Client: My starting design is a 92-residue minibinder against a bacterial YebC/PmpR family DNA-binding transcriptional regulator. How does it sit?

Target sequence: MGRAFEVRKVAMGKTAAAKSKVYAKFGREIYVAAKAGVPDPDMNAALKRVIEKAKREQVTADVISRAIEKAKGGSDDSYATARYEGFGPGTSQLVVECLTDNVNRTIAEVRTCFNKTGGKLGSVLHMFEQKAVFTFTGLTEDEVAWLPLAKSALTDEKEKEQFERLINMLEELDDVQKVYHNIELE

Starting binder: GEEQIEELARRVMEEMDEETREIFRRLLEKQSEEDRRQFFRLALTADEEEIYAILYQILRHAFNFESEEELEEVVREFFEVFKEVVEEIRSQ

In silico complex, binder last:
Amino acid sequence: MGRAFEVRKVAMGKTAAAKSKVYAKFGREIYVAAKAGVPDPDMNAALKRVIEKAKREQVTADVISRAIEKAKGGSDDSYATARYEGFGPGTSQLVVECLTDNVNRTIAEVRTCFNKTGGKLGSVLHMFEQKAVFTFTGLTEDEVAWLPLAKSALTDEKEKEQFERLINMLEELDDVQKVYHNIELE
Amino acid sequence: GEEQIEELARRVMEEMDEETREIFRRLLEKQSEEDRRQFFRLALTADEEEIYAILYQILRHAFNFESEEELEEVVREFFEVFKEVVEEIRSQ
């Protein structure tokens, strides 16, 4: 049976705003990888991997080259990885991976997303396992993902709406790179 | 408000033992004045489970602990002070 999630996913993936957000997040990830080493993908494996991932997601060469040039140009943006965790609507549990230059700002913004959808920050990581995830289109591994030890389903329609709202709010945050959760999607 | 933020900051520094206070002073030195106020505002509006989670992430990010056990021990020391002071301020 077709599901509203599938229709919304297609619509969100094709809007100009959705593409701009994807470009911005990859731009940050590329910048961080380039800044951490040599800003040349032939001499920096981490940078090469992020660029290949970006290309698979249709990120343009212009976005990629601008991020690399920003790293070369002595920009003083200093990003660090951060992980936040929380309970969403119903039985949902979420792990939020971020790249941020201000941990306090990001934690406050992420908390707001949870609180506005009936959830709260809290420790859930023990309900997930970290696994390397490989794409079959390339030999390069290294999408590290948080996979739930047990999946759950939301049966209440209000909880489903608030869960989707939570996901959308989190993904709109500039600092958020990836959201993992335990909810079985229909 | 701003008055409660200043009271929270003062009271937690007073309630901490010397070892914990030094760790907290080092944490605050890593933050701007605006970031410090945001942190205290967040703590004032959070419930107990949220306070623990906030302290855990901020401390883990700010310092390199030798083990998860060491990190959680420090978080618990911070948590007990923050929980008590926040509750007192809210009850006023």

Consultant: All structures and binding effects here are computed, and none of these binders has been made or tested. The design rests mainly on its third and fourth helices, which lie against a target helix and the neighbouring strands and loops.

At one end, binder Gln31 and Asp35 hydrogen-bond to target Asn104, with Asp35 also reaching Asn102. In the middle, binder Leu42 and Ile58 lie against target Ile107, and Gln57 against Tyr84. At the other end, binder Asp47 and Glu49 form salt bridges with target Lys120, and Glu50 with Arg111.

Client: What does Gln38Leu do in the binder's third helix?

Consultant: The predicted effect is positive. Gln38 hydrogen-bonds to the backbone of target Arg105, whereas leucine gives up that bond and settles against target Asn104 and Ala108. Covering the small alanine with a nonpolar side chain is probably worth more than a polar bond that water can also supply. This variant becomes the running best.

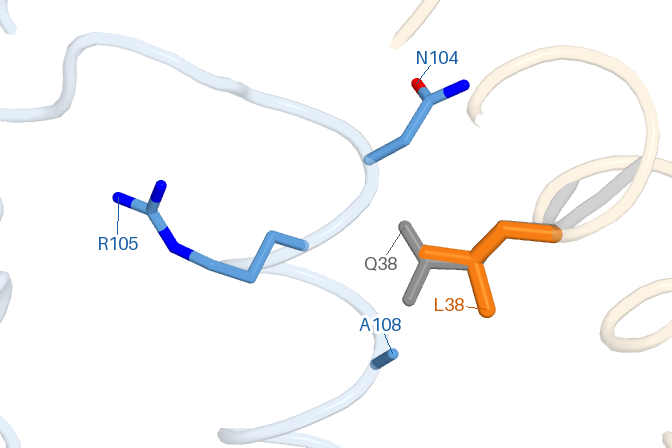
Gln38Leu beside target Asn104, Arg105 and Ala108, with the old side chain gray, the new one orange and the target's residues blue. Throughout, dashed lines are the polar contacts of just the one model drawn; some don't hold up in repeat predictions, and the text doesn't count them.

Client: What about Leu42Ile together with Phe63Leu?

Consultant: That variant is predicted to bind worse, so neither substitution is kept. In the running best, Leu42 rests on target Ala108. Isoleucine touches both Ala108 and Arg111, and binder Ile54 comes against target Ile107. Position 63, in a binder loop, has no lasting contact with either side chain. This pair alone cannot tell us which change is responsible.

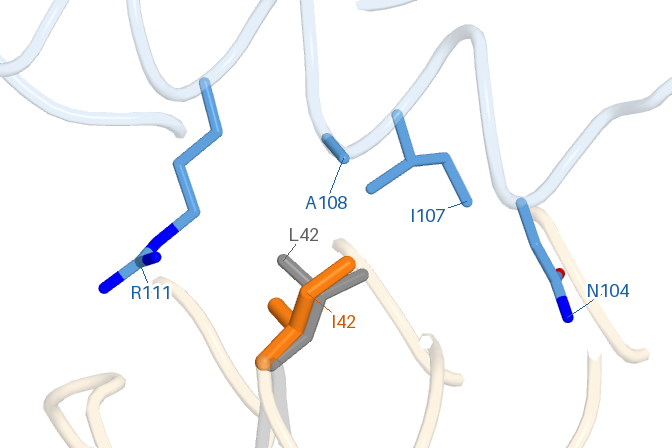
Leu42Ile with target Asn104, Ile107, Ala108 and Arg111.

Client: And Leu42Ile by itself?

Consultant: Predicted affinity is lower, so this substitution is enough to hurt, and Leu42 stays. The same extra contacts with target Arg111 and Ile107 appear, which does not explain the loss. Isoleucine branches right next to the backbone, and that may suit this helical position less well than leucine's shape.

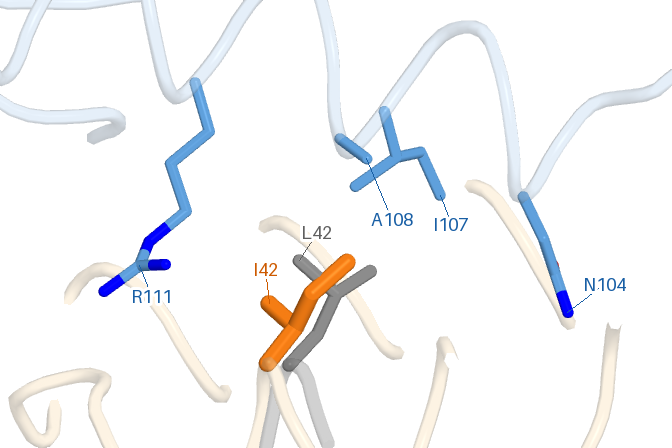
Leu42Ile as a single substitution, beside target Asn104, Ile107, Ala108 and Arg111.

Client: How does Glu2Asp fare, in the first helix?

Consultant: The modelled interaction is essentially unchanged. Neither acid makes a steady contact with the target. Elsewhere, binder Gln31 loses its hydrogen bond to target Asn104, at no evident cost. The substitution is not carried forward.

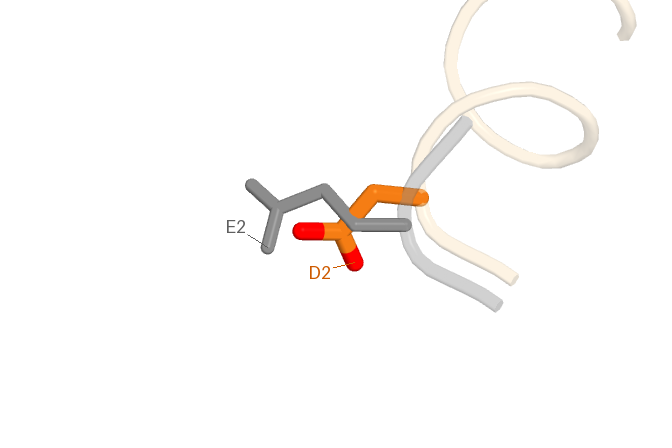
Glu2Asp, with no target residue close enough to draw.

Client: Suppose Leu42Ile is combined with Glu72Arg?

Consultant: The combination is expected to hurt and is set aside. Ile42 again adds target Arg111 to its contact with Ala108, and binder Ile54 meets target Ile107. Position 72, in the fifth helix, stays out of the interface. The result resembles that of Leu42Ile alone.

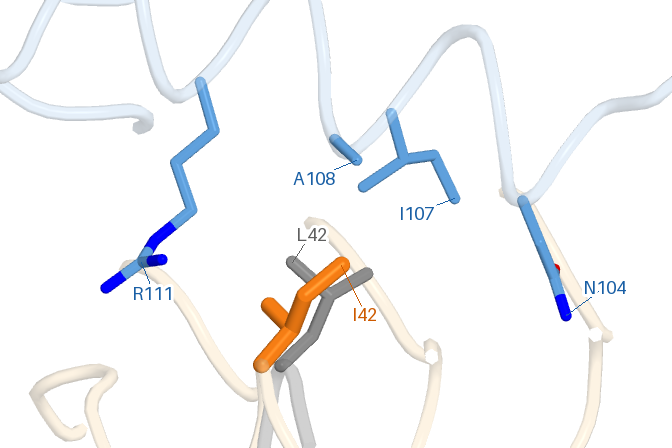
Leu42Ile in the variant that also carries Glu72Arg, with target Asn104, Ile107, Ala108 and Arg111.

Client: What does Glu72Arg do alone?

Consultant: Predicted affinity stays about level. The charge reverses, but neither side chain engages the target, which supports attributing the previous loss to isoleucine. The running best keeps Glu72.

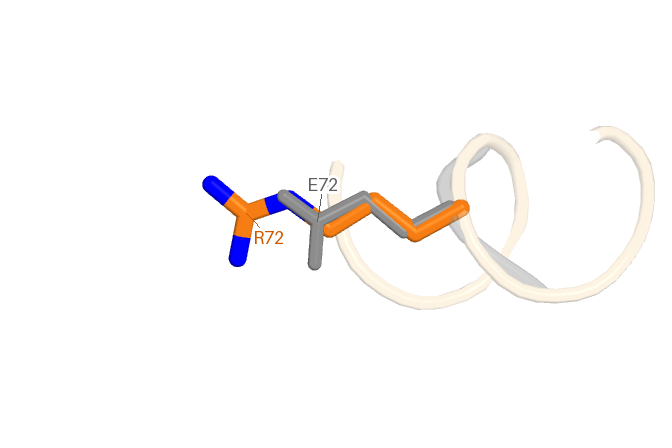
Glu72Arg, with no target residue within drawing range.

Client: What happens with Leu38Arg?

Consultant: The modelled interaction gets weaker. Arginine keeps leucine's contacts with target Asn104 and Ala108 and also lies against Arg105. Binder Asp35 trades its backbone hydrogen bond to Asn104 for packing, while binder Glu49 and Glu50 gain bonds to the backbone of target Ser123 and Leu121, respectively.

A plausible cost is placing a positive charge beside target Arg105. Of the side chains tried here, the predictions prefer nonpolar leucine, so it stays.

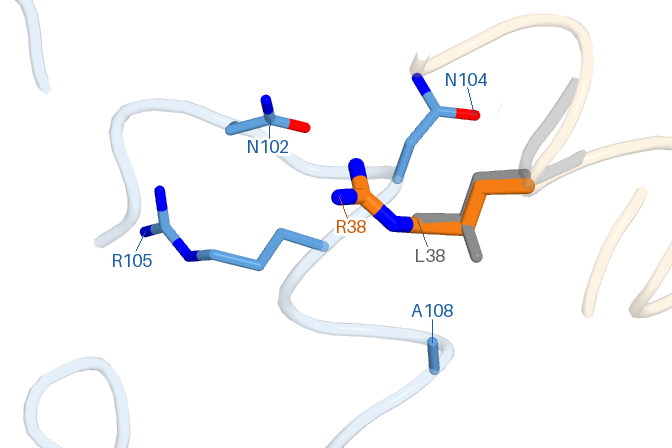
Leu38Arg among target Asn102, Asn104, Arg105 and Ala108.

Client: And Lys30Gln, in the second helix?

Consultant: The predicted effect is neutral. Although it neighbours binder Gln31, position 30 has no stable hold on the target as lysine or glutamine. The running best is unchanged.

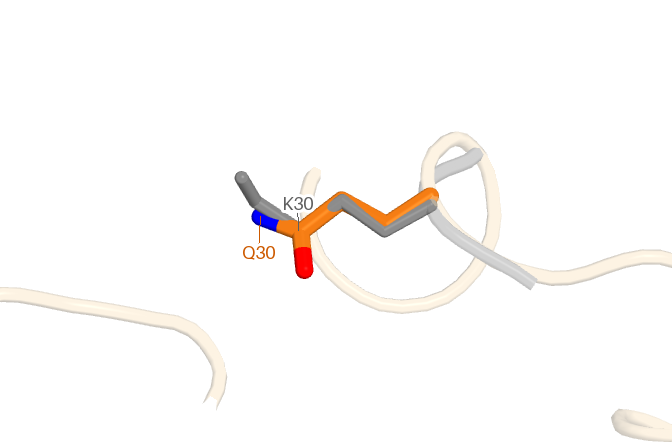
Lys30Gln, with no target residue near enough to show.

Client: How about Arg41Glu with Asn64Pro?

Consultant: This variant is predicted to bind about as well as the running best. Position 41 is in the third helix and position 64 in a loop, and neither contacts the target steadily before or after. Belonging to an interface helix does not make a side chain part of the interface. Neither substitution is adopted.

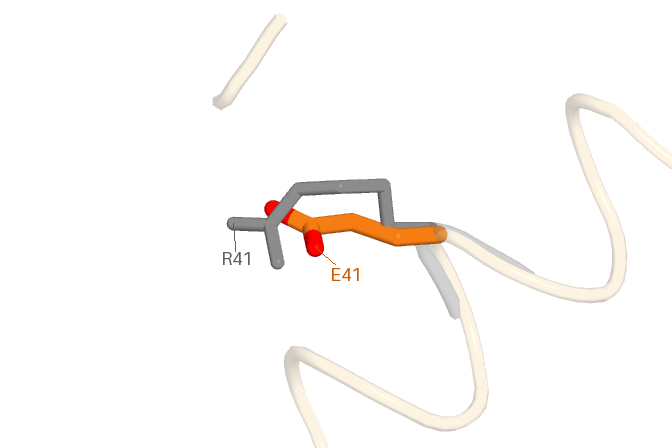
Arg41Glu, with no target residue close enough to appear.

Client: What comes of Glu15Arg?

Consultant: It is expected neither to help nor to hurt. This first-helix position is off the interface in both forms. Binder Glu50 gains a hydrogen bond to the backbone of target Leu121, and binder Arg60 is no longer close to the like-charged target Arg83. Those shifts sound favorable but bring no clear gain, and Glu15 remains.

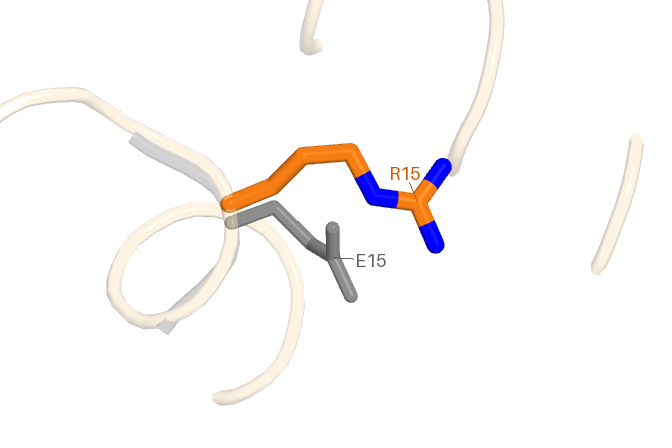
Glu15Arg, with no target residue near enough to draw.

Client: What about Phe24Leu together with Gln57Tyr?

Consultant: Predicted affinity is higher, and both substitutions enter the running best. Gln57, in the fourth helix, lies against target Tyr84 and hydrogen-bonds to the backbone of Arg83. Tyrosine keeps the Tyr84 contact and bonds to the backbone of Glu85 instead. Binder Glu50 also gains the bond to the backbone of target Leu121.

Tyrosine offers a broad ring for packing and a hydroxyl for bonding, a reasonable match for this target strand. Position 24, in the second helix, has no steady target contact either way. That makes Tyr57 the likelier contributor, but no variant separates the two.

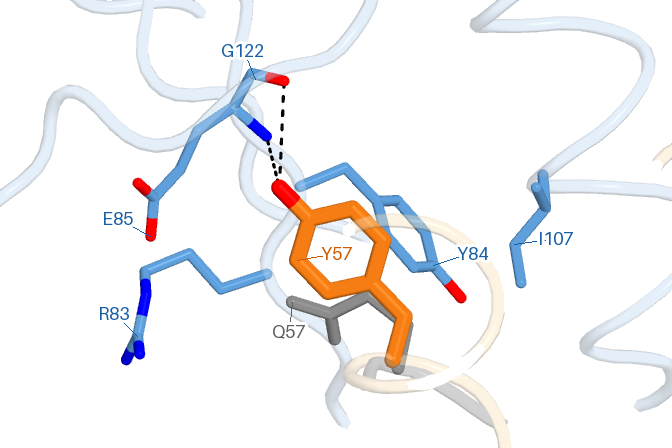
Gln57Tyr with target Arg83, Tyr84, Glu85, Ile107 and Gly122.

Client: How does Phe39Tyr fare, in the third helix?

Consultant: The predicted effect is strongly negative. Phe39 only grazes target Asn104, while tyrosine presses against it and forms a hydrogen bond. Binder Asp35 loses its bond to target Asn102 and its backbone bond to Asn104, making a different bond and a packing contact with Asn104 instead. Binder Leu42 also loses the contact it has with target Ile107 in the running best, as Ile54 gains one.

The added hydroxyl seems to gain its bond by disturbing the surrounding arrangement. Phe39 is retained.

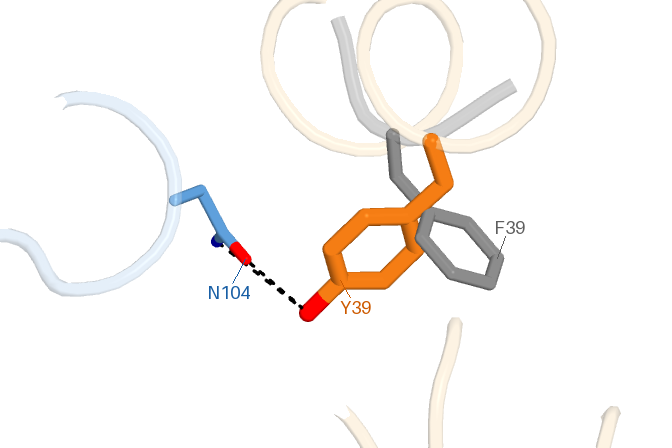
Phe39Tyr next to target Asn104.

Client: And Leu42Met?

Consultant: The modelled interaction gets stronger. Methionine covers target Ile107 and Ala108, as leucine does. In addition, binder Asp35 now nestles against target Asn104, and Tyr57 reaches target Ile107. A flexible, unbranched side chain may let its neighbours settle more closely, which would also fit the poorer result with the more rigid isoleucine. Met42 joins the running best.

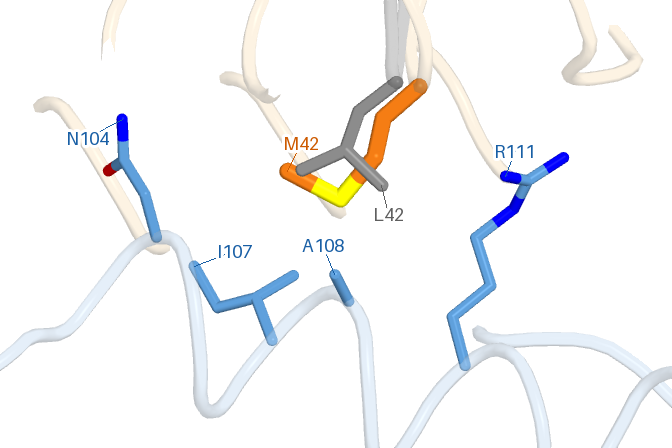
Leu42Met beside target Asn104, Ile107, Ala108 and Arg111.

Client: What do Gln31Lys and Glu49Asp do together?

Consultant: The variant is predicted to bind much worse, and both are dropped. In the running best, loop residue Gln31 hydrogen-bonds to target Asn104, while Glu49 lies against target Lys120 and Gly122 and forms a salt bridge with the lysine.

The variant has no reliable modelled placement, so its contacts are unknown. Lysine might fit poorly beside the asparagine, or the shorter aspartate might lose its reach, but the loss cannot be assigned to either.

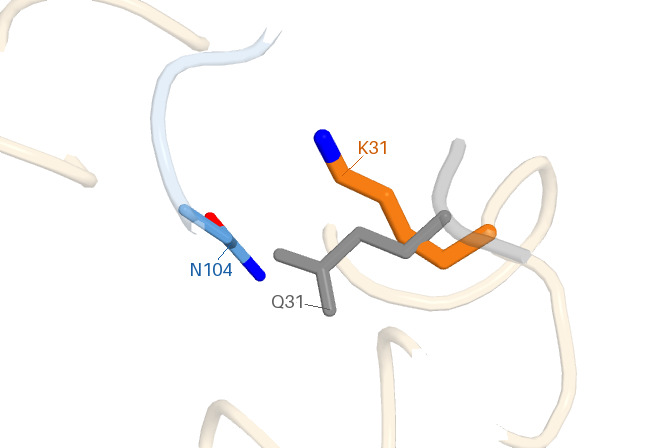
Gln31Lys near target Asn104, with the variant laid onto the earlier design's pose.

Client: What about Phe39Glu?

Consultant: Predicted affinity is far lower, and Phe39 stays. Phenylalanine's light touch on target Asn104 gives way to a complex too uncertain for contacts to be read. Since tyrosine also fares badly, this position may need a wholly nonpolar side chain, perhaps to support the binder's own packing just beneath the interface.

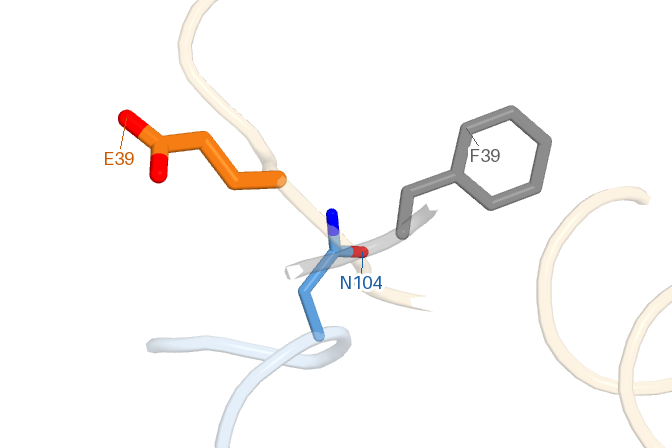
Phe39Glu near target Asn104, with the variant overlaid on the earlier design's pose.

Client: Which design is best overall?

Consultant: The one carrying Phe24Leu, Gln38Leu, Leu42Met and Gln57Tyr. It is predicted to bind far better than the start, and its interface is modelled with confidence.

Final binder: GEEQIEELARRVMEEMDEETREILRRLLEKQSEEDRRLFFRMALTADEEEIYAILYYILRHAFNFESEEELEEVVREFFEVFKEVVEEIRSQ

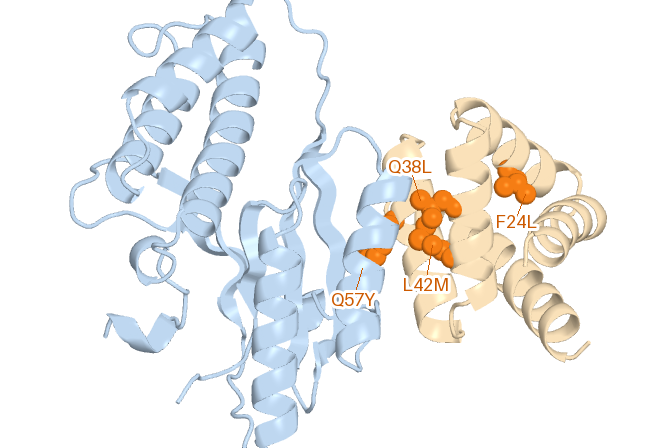
The whole final complex, with the target pale blue, the binder pale orange and the side chains that differ from the start as orange spheres.

Client: So what does this target want from a binder?

Consultant: The predictions favor a nonpolar centre over target Ile107 and Ala108, with leucine at binder position 38, methionine at 42 and Ile58 alongside. Tyr57 extends that surface to target Tyr84 and bonds to the strand's backbone, though its benefit is seen only together with Leu24.

Polar contacts flank this centre. Binder Gln31 and Asp35 meet the target's Asn102 and Asn104 patch, with His61 against Val103. Binder Asp47, Glu49 and Glu50 supply acids for target Lys120 and Arg111, and Thr45 also bonds to Arg111. These contacts persist from start to finish, but none is varied alone.

The predictions argue against arginine at 38, isoleucine at 42, tyrosine or glutamate in place of Phe39, and Gln31Lys paired with Glu49Asp. Charge changes away from the interface make little difference, and extra contacts are no guarantee of higher predicted affinity.